The target is a pyridoxamine 5'-phosphate oxidase family protein from Desulfovermiculus.

Target sequence: MQIQDLPLEPRKREPSGEQEKAFLDRIRSFLGEQRTLILATCQDSVPTCNLMSFAPVPDGFSLVLVTPENSRKSKTLHRNGNVSLLVMDKAALAQDLKNGTAVTLNGRARAVVDQERLDLAEVFIRRNPDLEAFARHDQSTLFRIDIHHLVAVTNFQELTELTIQS

Starting nanobody: EVKLVESGGGLVQPGGSLRLSCAASGSDFDLFTMGWYRQTPGKQRDLVADIFRGGTARYGDSVKGRFTISRDNTKNTVYLQMNSLKPEDTAVYYCYGADYDLRYYWGQGTQVTVSS

Predicted structure:
């Protein structure tokens, strides 16, 4: 069997039942192992990507990020909370594309205030302790991102896709 | 290991009330989130309510205004006050907790039945 017999399209999986639960558990574990992601935002049909520190919130599939209040990212997110996030194991992907994991997460961002901000700042700081002053600063904005759809690519072309209902 | 022990389920008439409790015990745990999911046969578990250690609560759309979640951090216990119960609230209610390392813990479930 020669290499040119491989399919050109990814293998797609849509798990259900116990397979879905196991897949979500693996994705939660994967997210817990990463400290950064690429955030894609869109304003006036123009996309922008940024590398961000993040923390998964232990309440399901949501994440918290921090950005300066007056940044372009903050202004864009206030106008359009729809985001895409790319999380990947950079070290594994750099060594072997076939063994790396990349996860695209689609979600809705909202700024958090009051007690919710205090709670989520603690989550963020536990995962990013060197960013504590930034996360607590009164001119920083915390965003909660609720994930509603994800696609994971593993083993080069093995694609798994889920819609998450909150 | 963390153990979650639920109580307070049962049979109640429509319009009635129940209060569920769930206590966490064990060693070496730090639960950020405690809450409740429910499941009817053949369906996935749905969020009923959860609450952060600092008191931030959220509710599923179908229970807003009728259910109230609260938590006592000194007892590691979460409570769900369920008022104005409807037949659609009939389900197995599972307590859950999640720690800062994203480990999730589940109770064994308690049946709530709302029937005439």
């Amino acid at each position: 069997m020669q290499i040119q017999d491989l399919p050109l399209e990814p293998r797609k999986r849509e798990p259900s039942g116990e397979q879905e639960k196991a897949f979500l558990d693996r994705i939660r574990s994967f997210l817990g192992e990463q400290r950064t992601l690429i955030l894609a935002t869109c304003q006036d049909s123009v996309p922008t990507c940024n590398l961000m520190s993040f923390a998964p919130v232990p309440d399901g599939f949501s994440l918290v990020l921090v950005t300066p209040e007056n940044s372009r990212k903050s202004k864009t997110l206030h106008r359009n909370g729809n985001v895409s996030l790319l999380v990947m194991d950079k070290a594994a992907l750099a060594q072997d594309l076939k063994n790396g994991t990349a996860v695209t997460l689609n979600g809705r961002a909202r700024a958090v205030v009051d007690q919710e901000r205090l709670d989520l700042a603690e989550v963020f700081i536990r995962r990013n302790p060197d960013l504590e002053a930034f996360a607590r600063h009164d001119q920083s904005t915390l965003f909660r991102i609720d994930i509603h759809h994800l696609v994971a690519v593993t083993n080069f072309q093995e694609l798994t896709e889920l819609t998450i209902q909150s | 290991e963390v153990k979650l022990v639920e109580s307070g389920g049962g049979l109640v008439q429509p319009g009635g009330s129940l209060r569920l409790s769930c206590a966490a015990s064990g060693s070496d745990f730090d639960l950020f989130t405690m809450g409740w999911y429910r499941q009817t046969p053949g369906k996935q578990r749905d969020l009923v309510a959860d609450i952060f250690r600092g008191g931030t609560a959220r509710y599923g759309d179908s229970v807003k205004g009728r259910f109230t979640i609260s938590r006592d951090n000194t007892k590691n216990t979460v409570y769900l006050q369920m008022n104005s119960l409807k037949p659609e609230d009939t389900a197995v209610y599972y307590c859950y907790g999640a720690d800062y390392d994203l480990r999730y813990y589940w109770g064994q479930g308690t049946q709530v039945t709302v029937s005439s």

All structures and outcomes here are computed predictions, not laboratory measurements.

Step 1 combines D30A in CDR1 with L102I in CDR3 (numbering runs sequentially along each chain). Asp30 forms a salt bridge with target Arg126, and Leu102 rests against target Pro56 and Pro58. Predicted affinity falls sharply. The variant cannot be placed reliably on the target; losing the charge pair may contribute, but the two changes can't be separated here.

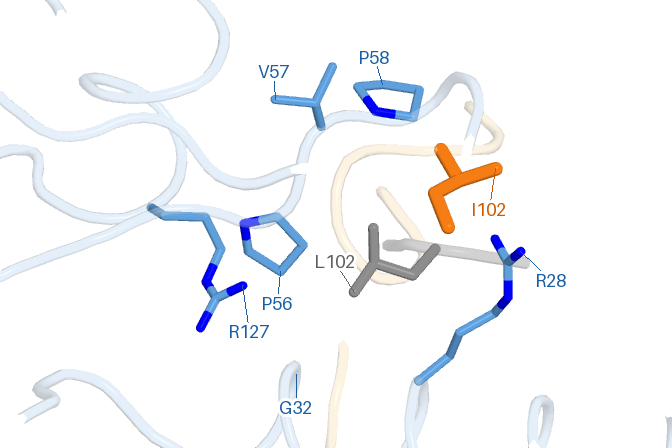
L102I, with the old side chain gray, the new one orange, and target residues including Pro56 and Pro58 blue. These views use one predicted model apiece and draw its polar contacts as dashes; the text counts only contacts that most of the models share.

Step 2 makes T33A in CDR1 of the starting design. Thr33 hydrogen-bonds to the backbone of target Pro58 and lies against target Asp59. The change is predicted to weaken binding greatly. Alanine only grazes those residues, while binder Phe52 loses contact with target Val57 and binder Tyr104 loses its hydrogen bond to target Gly60. Threonine probably helps seat the binder on this target loop.

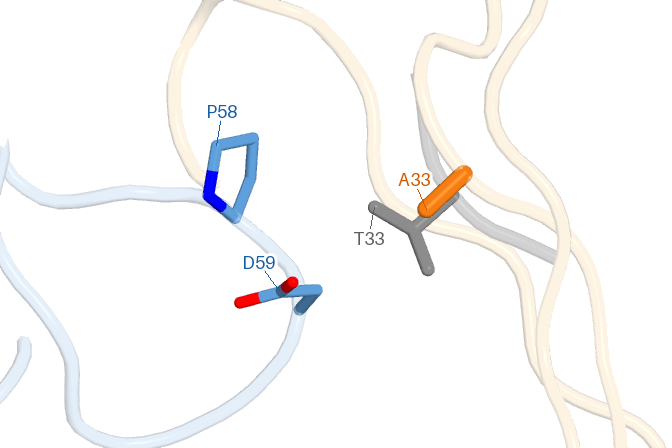
T33A beside target Pro58 and Asp59.

Step 3 tries F32W in CDR1, where phenylalanine contacts target Pro58, Asp119 and Val123. The variant is far inferior to the parent by the score. No dependable binding mode emerges, plausibly because the larger indole has too little room between the target's loop and helix.

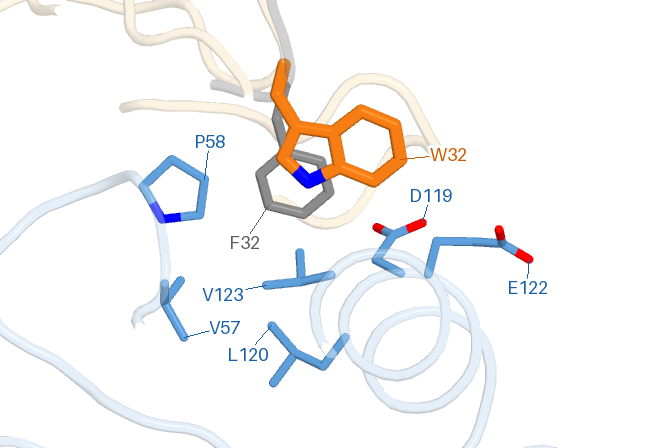
F32W among target Pro58, Asp119 and Val123.

Step 4 pairs T33I with R58K in CDR2. Thr33 supplies the hydrogen bond to target Pro58, while binder Arg58 holds target Asp59 through a salt bridge and a bond to its backbone, close to the like-charged target Arg144. Predicted affinity falls steeply, and the binder's placement becomes uncertain. Lysine keeps the charge whereas isoleucine removes a hydroxyl, so T33I is the likelier cause, though it isn't isolated.

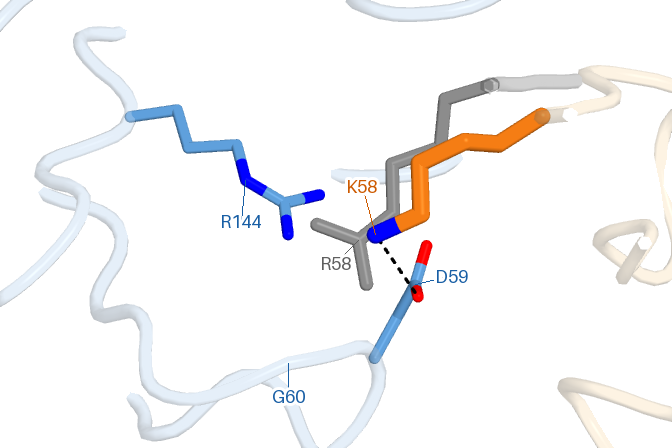
R58K near target Asp59, Gly60 and Arg144.

Step 5 is Y104H in CDR3. Tyr104 leans on target Arg28 and Pro58 and hydrogen-bonds to the backbone of target Asp59 and Gly60. This is predicted to weaken binding severely. The modelled complex is too uncertain to read new contacts from, but the smaller, more polar imidazole may cover this patch less well.

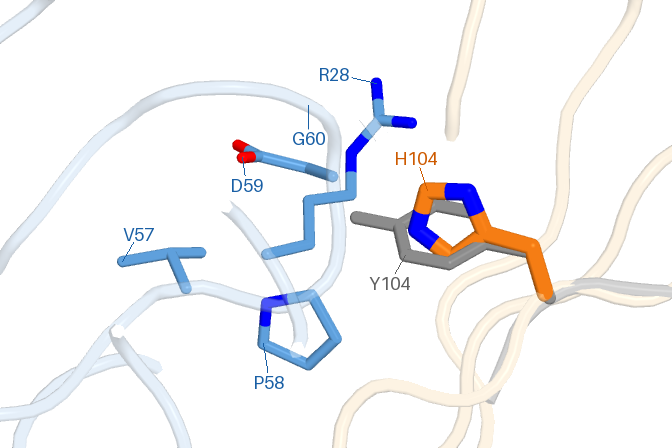
Y104H overlaid on the parent's pose, with target Arg28, Pro58, Asp59 and Gly60.

Step 6 introduces G55R in CDR2, at a glycine that only brushes target Asp119. By the score, the result is much inferior, and it has no settled position on the target. Glycine permits backbone shapes that other residues resist, so a bulky arginine may distort the turn despite the nearby negative charge.

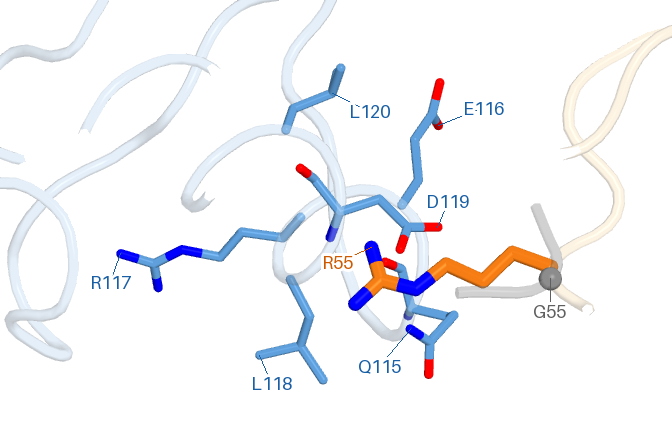
G55R overlaid on the parent's pose, near target Gln115, Glu116 and Asp119.

Step 7 combines R58K and L102V, altering the binder's partners for target Asp59 and for target Pro56 and Pro58, respectively. Predicted affinity falls a long way. Both changes are chemically conservative, but each shortens a contacting side chain. Without a trustworthy complex, neither can be singled out.

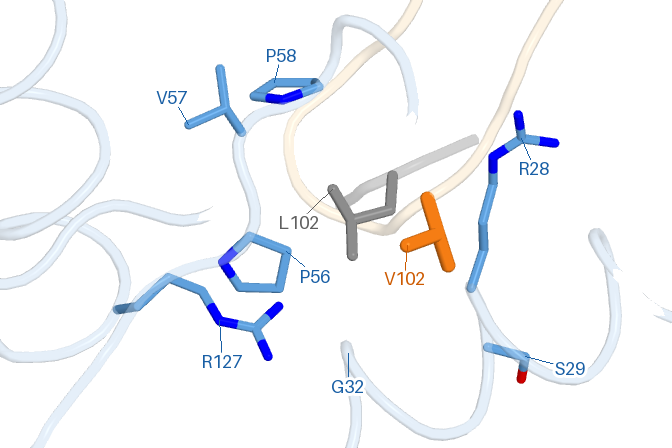
L102V overlaid on the parent's pose, facing target Pro56 and Pro58.

Step 8 takes L102I alone, replacing the leucine against the target's Pro56 and Pro58 with its isomer. The variant is far inferior by the score and lacks a reliable placement. This change could therefore account for step 1 by itself, leaving the effect of D30A unknown. Since hydrophobicity is preserved, side-chain shape seems to matter, at least in this parent.

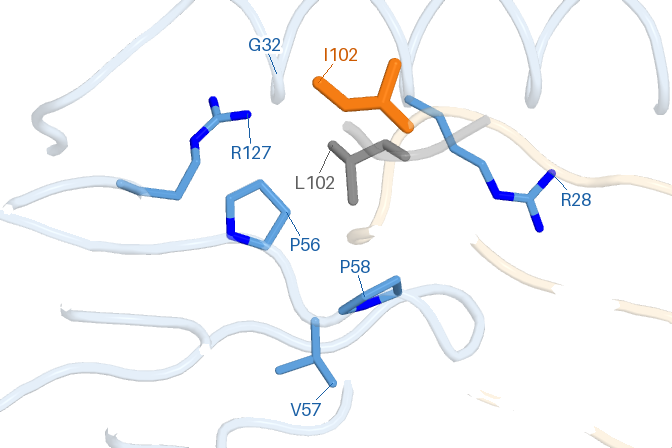
L102I overlaid on the parent's pose, with target Arg28, Pro56 and Pro58.

Step 9 makes F52Q in CDR2. The Phe52 ring spans target Val57, Asp59, Asp119 and Leu120, reaching both the loop and the helix. The change is predicted to weaken binding drastically, leaving no clear docking arrangement. A flexible, polar amide is probably a poor substitute for a broad nonpolar face against valine and leucine.

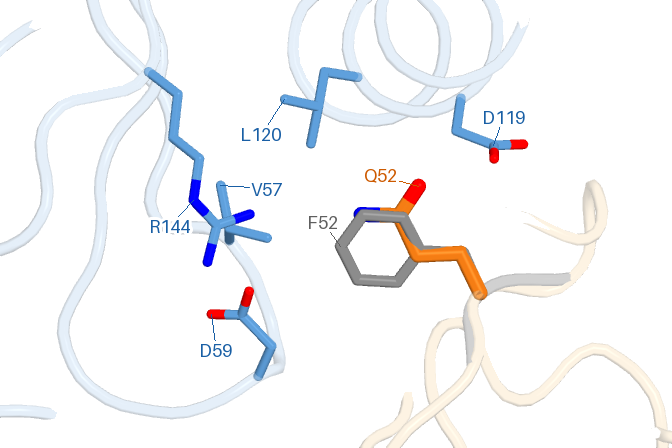
F52Q overlaid on the parent's pose, among target Val57, Asp59, Asp119 and Leu120.

Step 10 brings together D50Y in CDR2 and D99E in CDR3. Asp50 makes only glancing contact with target Asp59, as does Asp99 with target Pro58. Predicted affinity falls heavily, and the complex is poorly defined. Such faint contacts don't explain the loss; crowding by tyrosine is possible, but either change could be responsible.

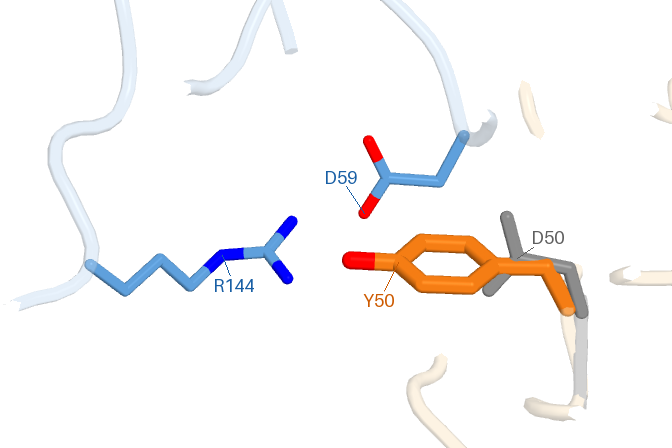
D50Y overlaid on the parent's pose, near target Asp59 and Arg144.

Step 11 is T33V, swapping a hydroxyl for a methyl on the residue that hydrogen-bonds to target Pro58. It is far inferior by the score, with no convincing fit to the target. Valine is nearly the same size and shape as threonine, so together with the alanine result this points to the hydroxyl as the useful feature.

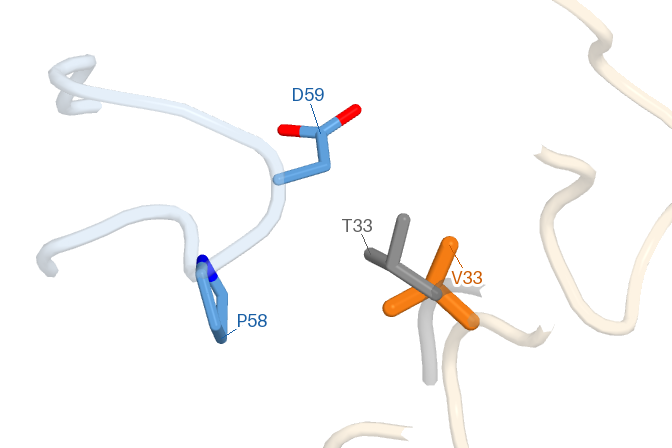
T33V next to target Pro58 and Asp59.

Step 12, still from the starting design, makes F32A, removing the ring that contacts target Pro58, Asp119 and Val123. Predicted affinity rises, and this variant becomes the parent. Ala32 just skims target Pro58. Binder Thr33 no longer lies against target Asp59, and binder Tyr104 gives up its hydrogen bonds to target Asp59 and Gly60.

Those losses don't explain an improvement. Taken with the tryptophan result, though, the trend suggests that bulk at binder position 32 hinders seating of the rest of the interface. A residue can touch the target extensively and still be a liability.

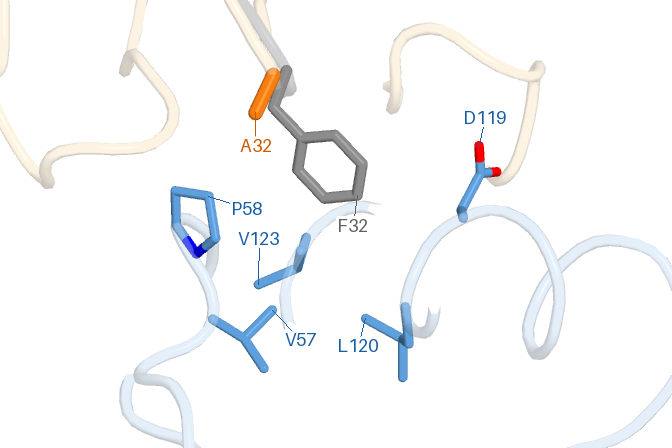
F32A with target Pro58, Asp119 and Val123.

Step 13 adds F52T to the Ala32 parent, replacing the ring that meets target Val57, Asp59, Asp119 and Leu120. This is predicted to weaken binding by a wide margin, and the binder's position is left unresolved. Threonine is probably too short to bridge loop and helix, and like glutamine it offers much less nonpolar surface.

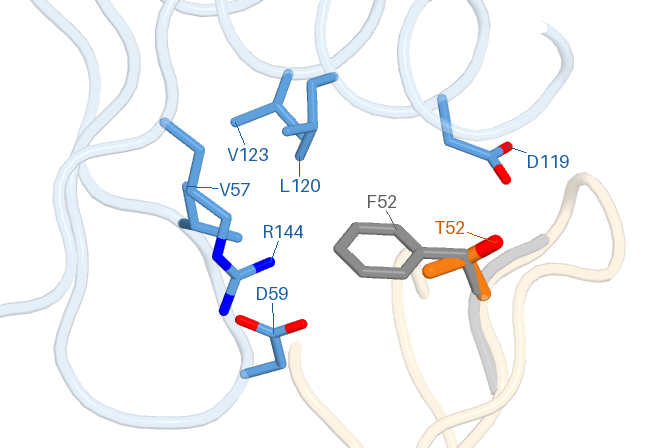
F52T overlaid on the parent's pose, with target Val57, Leu120 and Val123.

Step 14 tries Y96F in CDR3, where tyrosine makes marginal contact with target Asp59. Predicted affinity is essentially unchanged, so the parent keeps Tyr96. Phe96 has no persistent contact with the target, suggesting that the hydroxyl contributes little here.

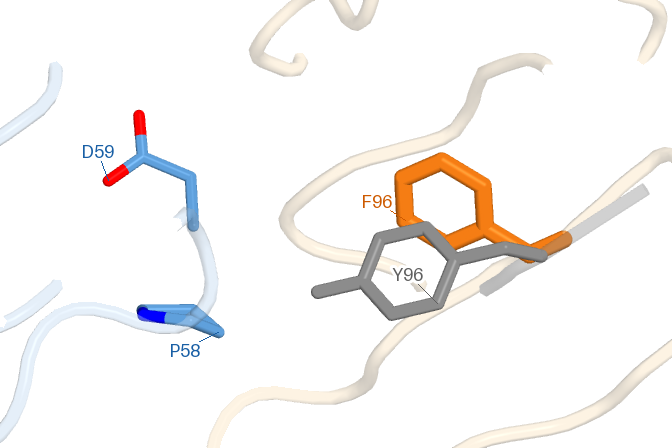
Y96F near target Pro58 and Asp59.

Step 15 combines T56F and R58K in CDR2. In the parent, Thr56 touches target Glu116 and hydrogen-bonds to target Asp119 through both backbone and side chain. Binder Arg58 lies along target Asp59 and forms a salt bridge with it. The pair is predicted to strengthen binding, and both changes join F32A in the new parent.

Phe56 lies across target Gln115, Glu116 and Asp119, keeping its backbone bond to the aspartate. Lys58 retains the salt bridge and bonds to the backbone of target Asp59, still near target Arg144. Elsewhere, binder Phe52 reaches target Val123 and the backbone of binder Gly55 bonds to target Asp119, although binder Arg53 now sits near the like-charged target Arg126. Broader coverage of the helix by the new ring may outweigh the lost hydroxyl, but neither change is tested alone, so the credit belongs to the pair.

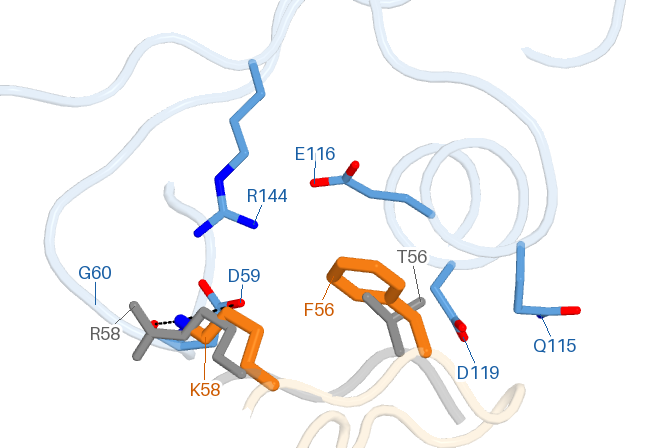
T56F and R58K with target Asp59, Gln115, Glu116, Asp119 and Arg144.

Step 16 makes L102V on this parent, shortening the leucine that contacts target Pro56 and Pro58. The two designs are about level by the score, and Leu102 stays. Valine keeps only the Pro56 contact. Binder Phe52 now touches target Pro58 and binder Tyr104 bonds to its backbone, while binder Thr33 and Lys58 lose their bonds to the target's backbone. These gains and losses may roughly cancel. The same Lys58 and Val102 fare much worse in step 7, so tolerance appears to depend on the surrounding binder residues.

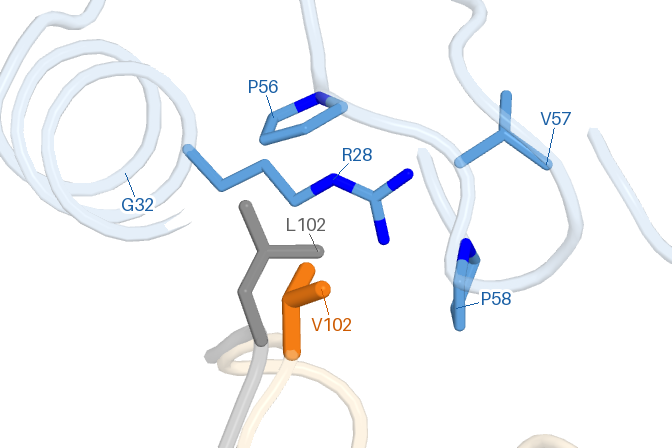
L102V beside target Pro56, Val57 and Pro58.

The best design overall comes from step 15. It carries F32A, T56F and R58K, is far superior to the start by the score, and has a confidently predicted interface.

Final nanobody: EVKLVESGGGLVQPGGSLRLSCAASGSDFDLATMGWYRQTPGKQRDLVADIFRGGFAKYGDSVKGRFTISRDNTKNTVYLQMNSLKPEDTAVYYCYGADYDLRYYWGQGTQVTVSS

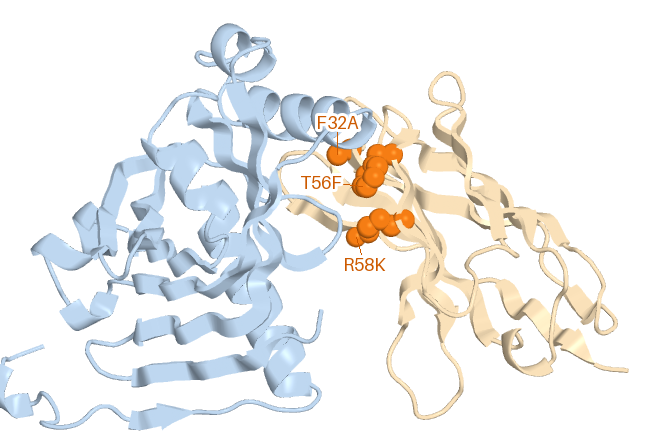
The whole final complex, with the target pale blue, the binder pale orange, and the side chains from F32A, T56F and R58K as orange spheres.

The predictions favor a binder that grips both the target's Pro56 to Asp59 loop and its helix from Gln115 to Arg127. Binder Phe52 bridges the two and appears to need its large nonpolar ring. Against the loop, the favored binder residues are Thr33 with its hydroxyl, a positive side chain at 58, and Leu102, with valine tolerated in the final background. Against the helix, the backbone of binder residues 54 to 56 bonds to target Asp119, with glycine preferred at 55 and Phe56 favored together with Lys58. Binder Asp30 and Asp101 pair with target Arg126 and Arg127, and binder Tyr100 covers target Glu122, Val123 and Arg126, though none of these is tested individually.

The predictions also favor a small side chain at binder position 32 and keeping Tyr104 over histidine. They argue against smaller polar residues at 52, arginine at 55, removing the hydroxyl at 33, the D50Y and D99E pair, and, at least in the starting background, isoleucine at 102.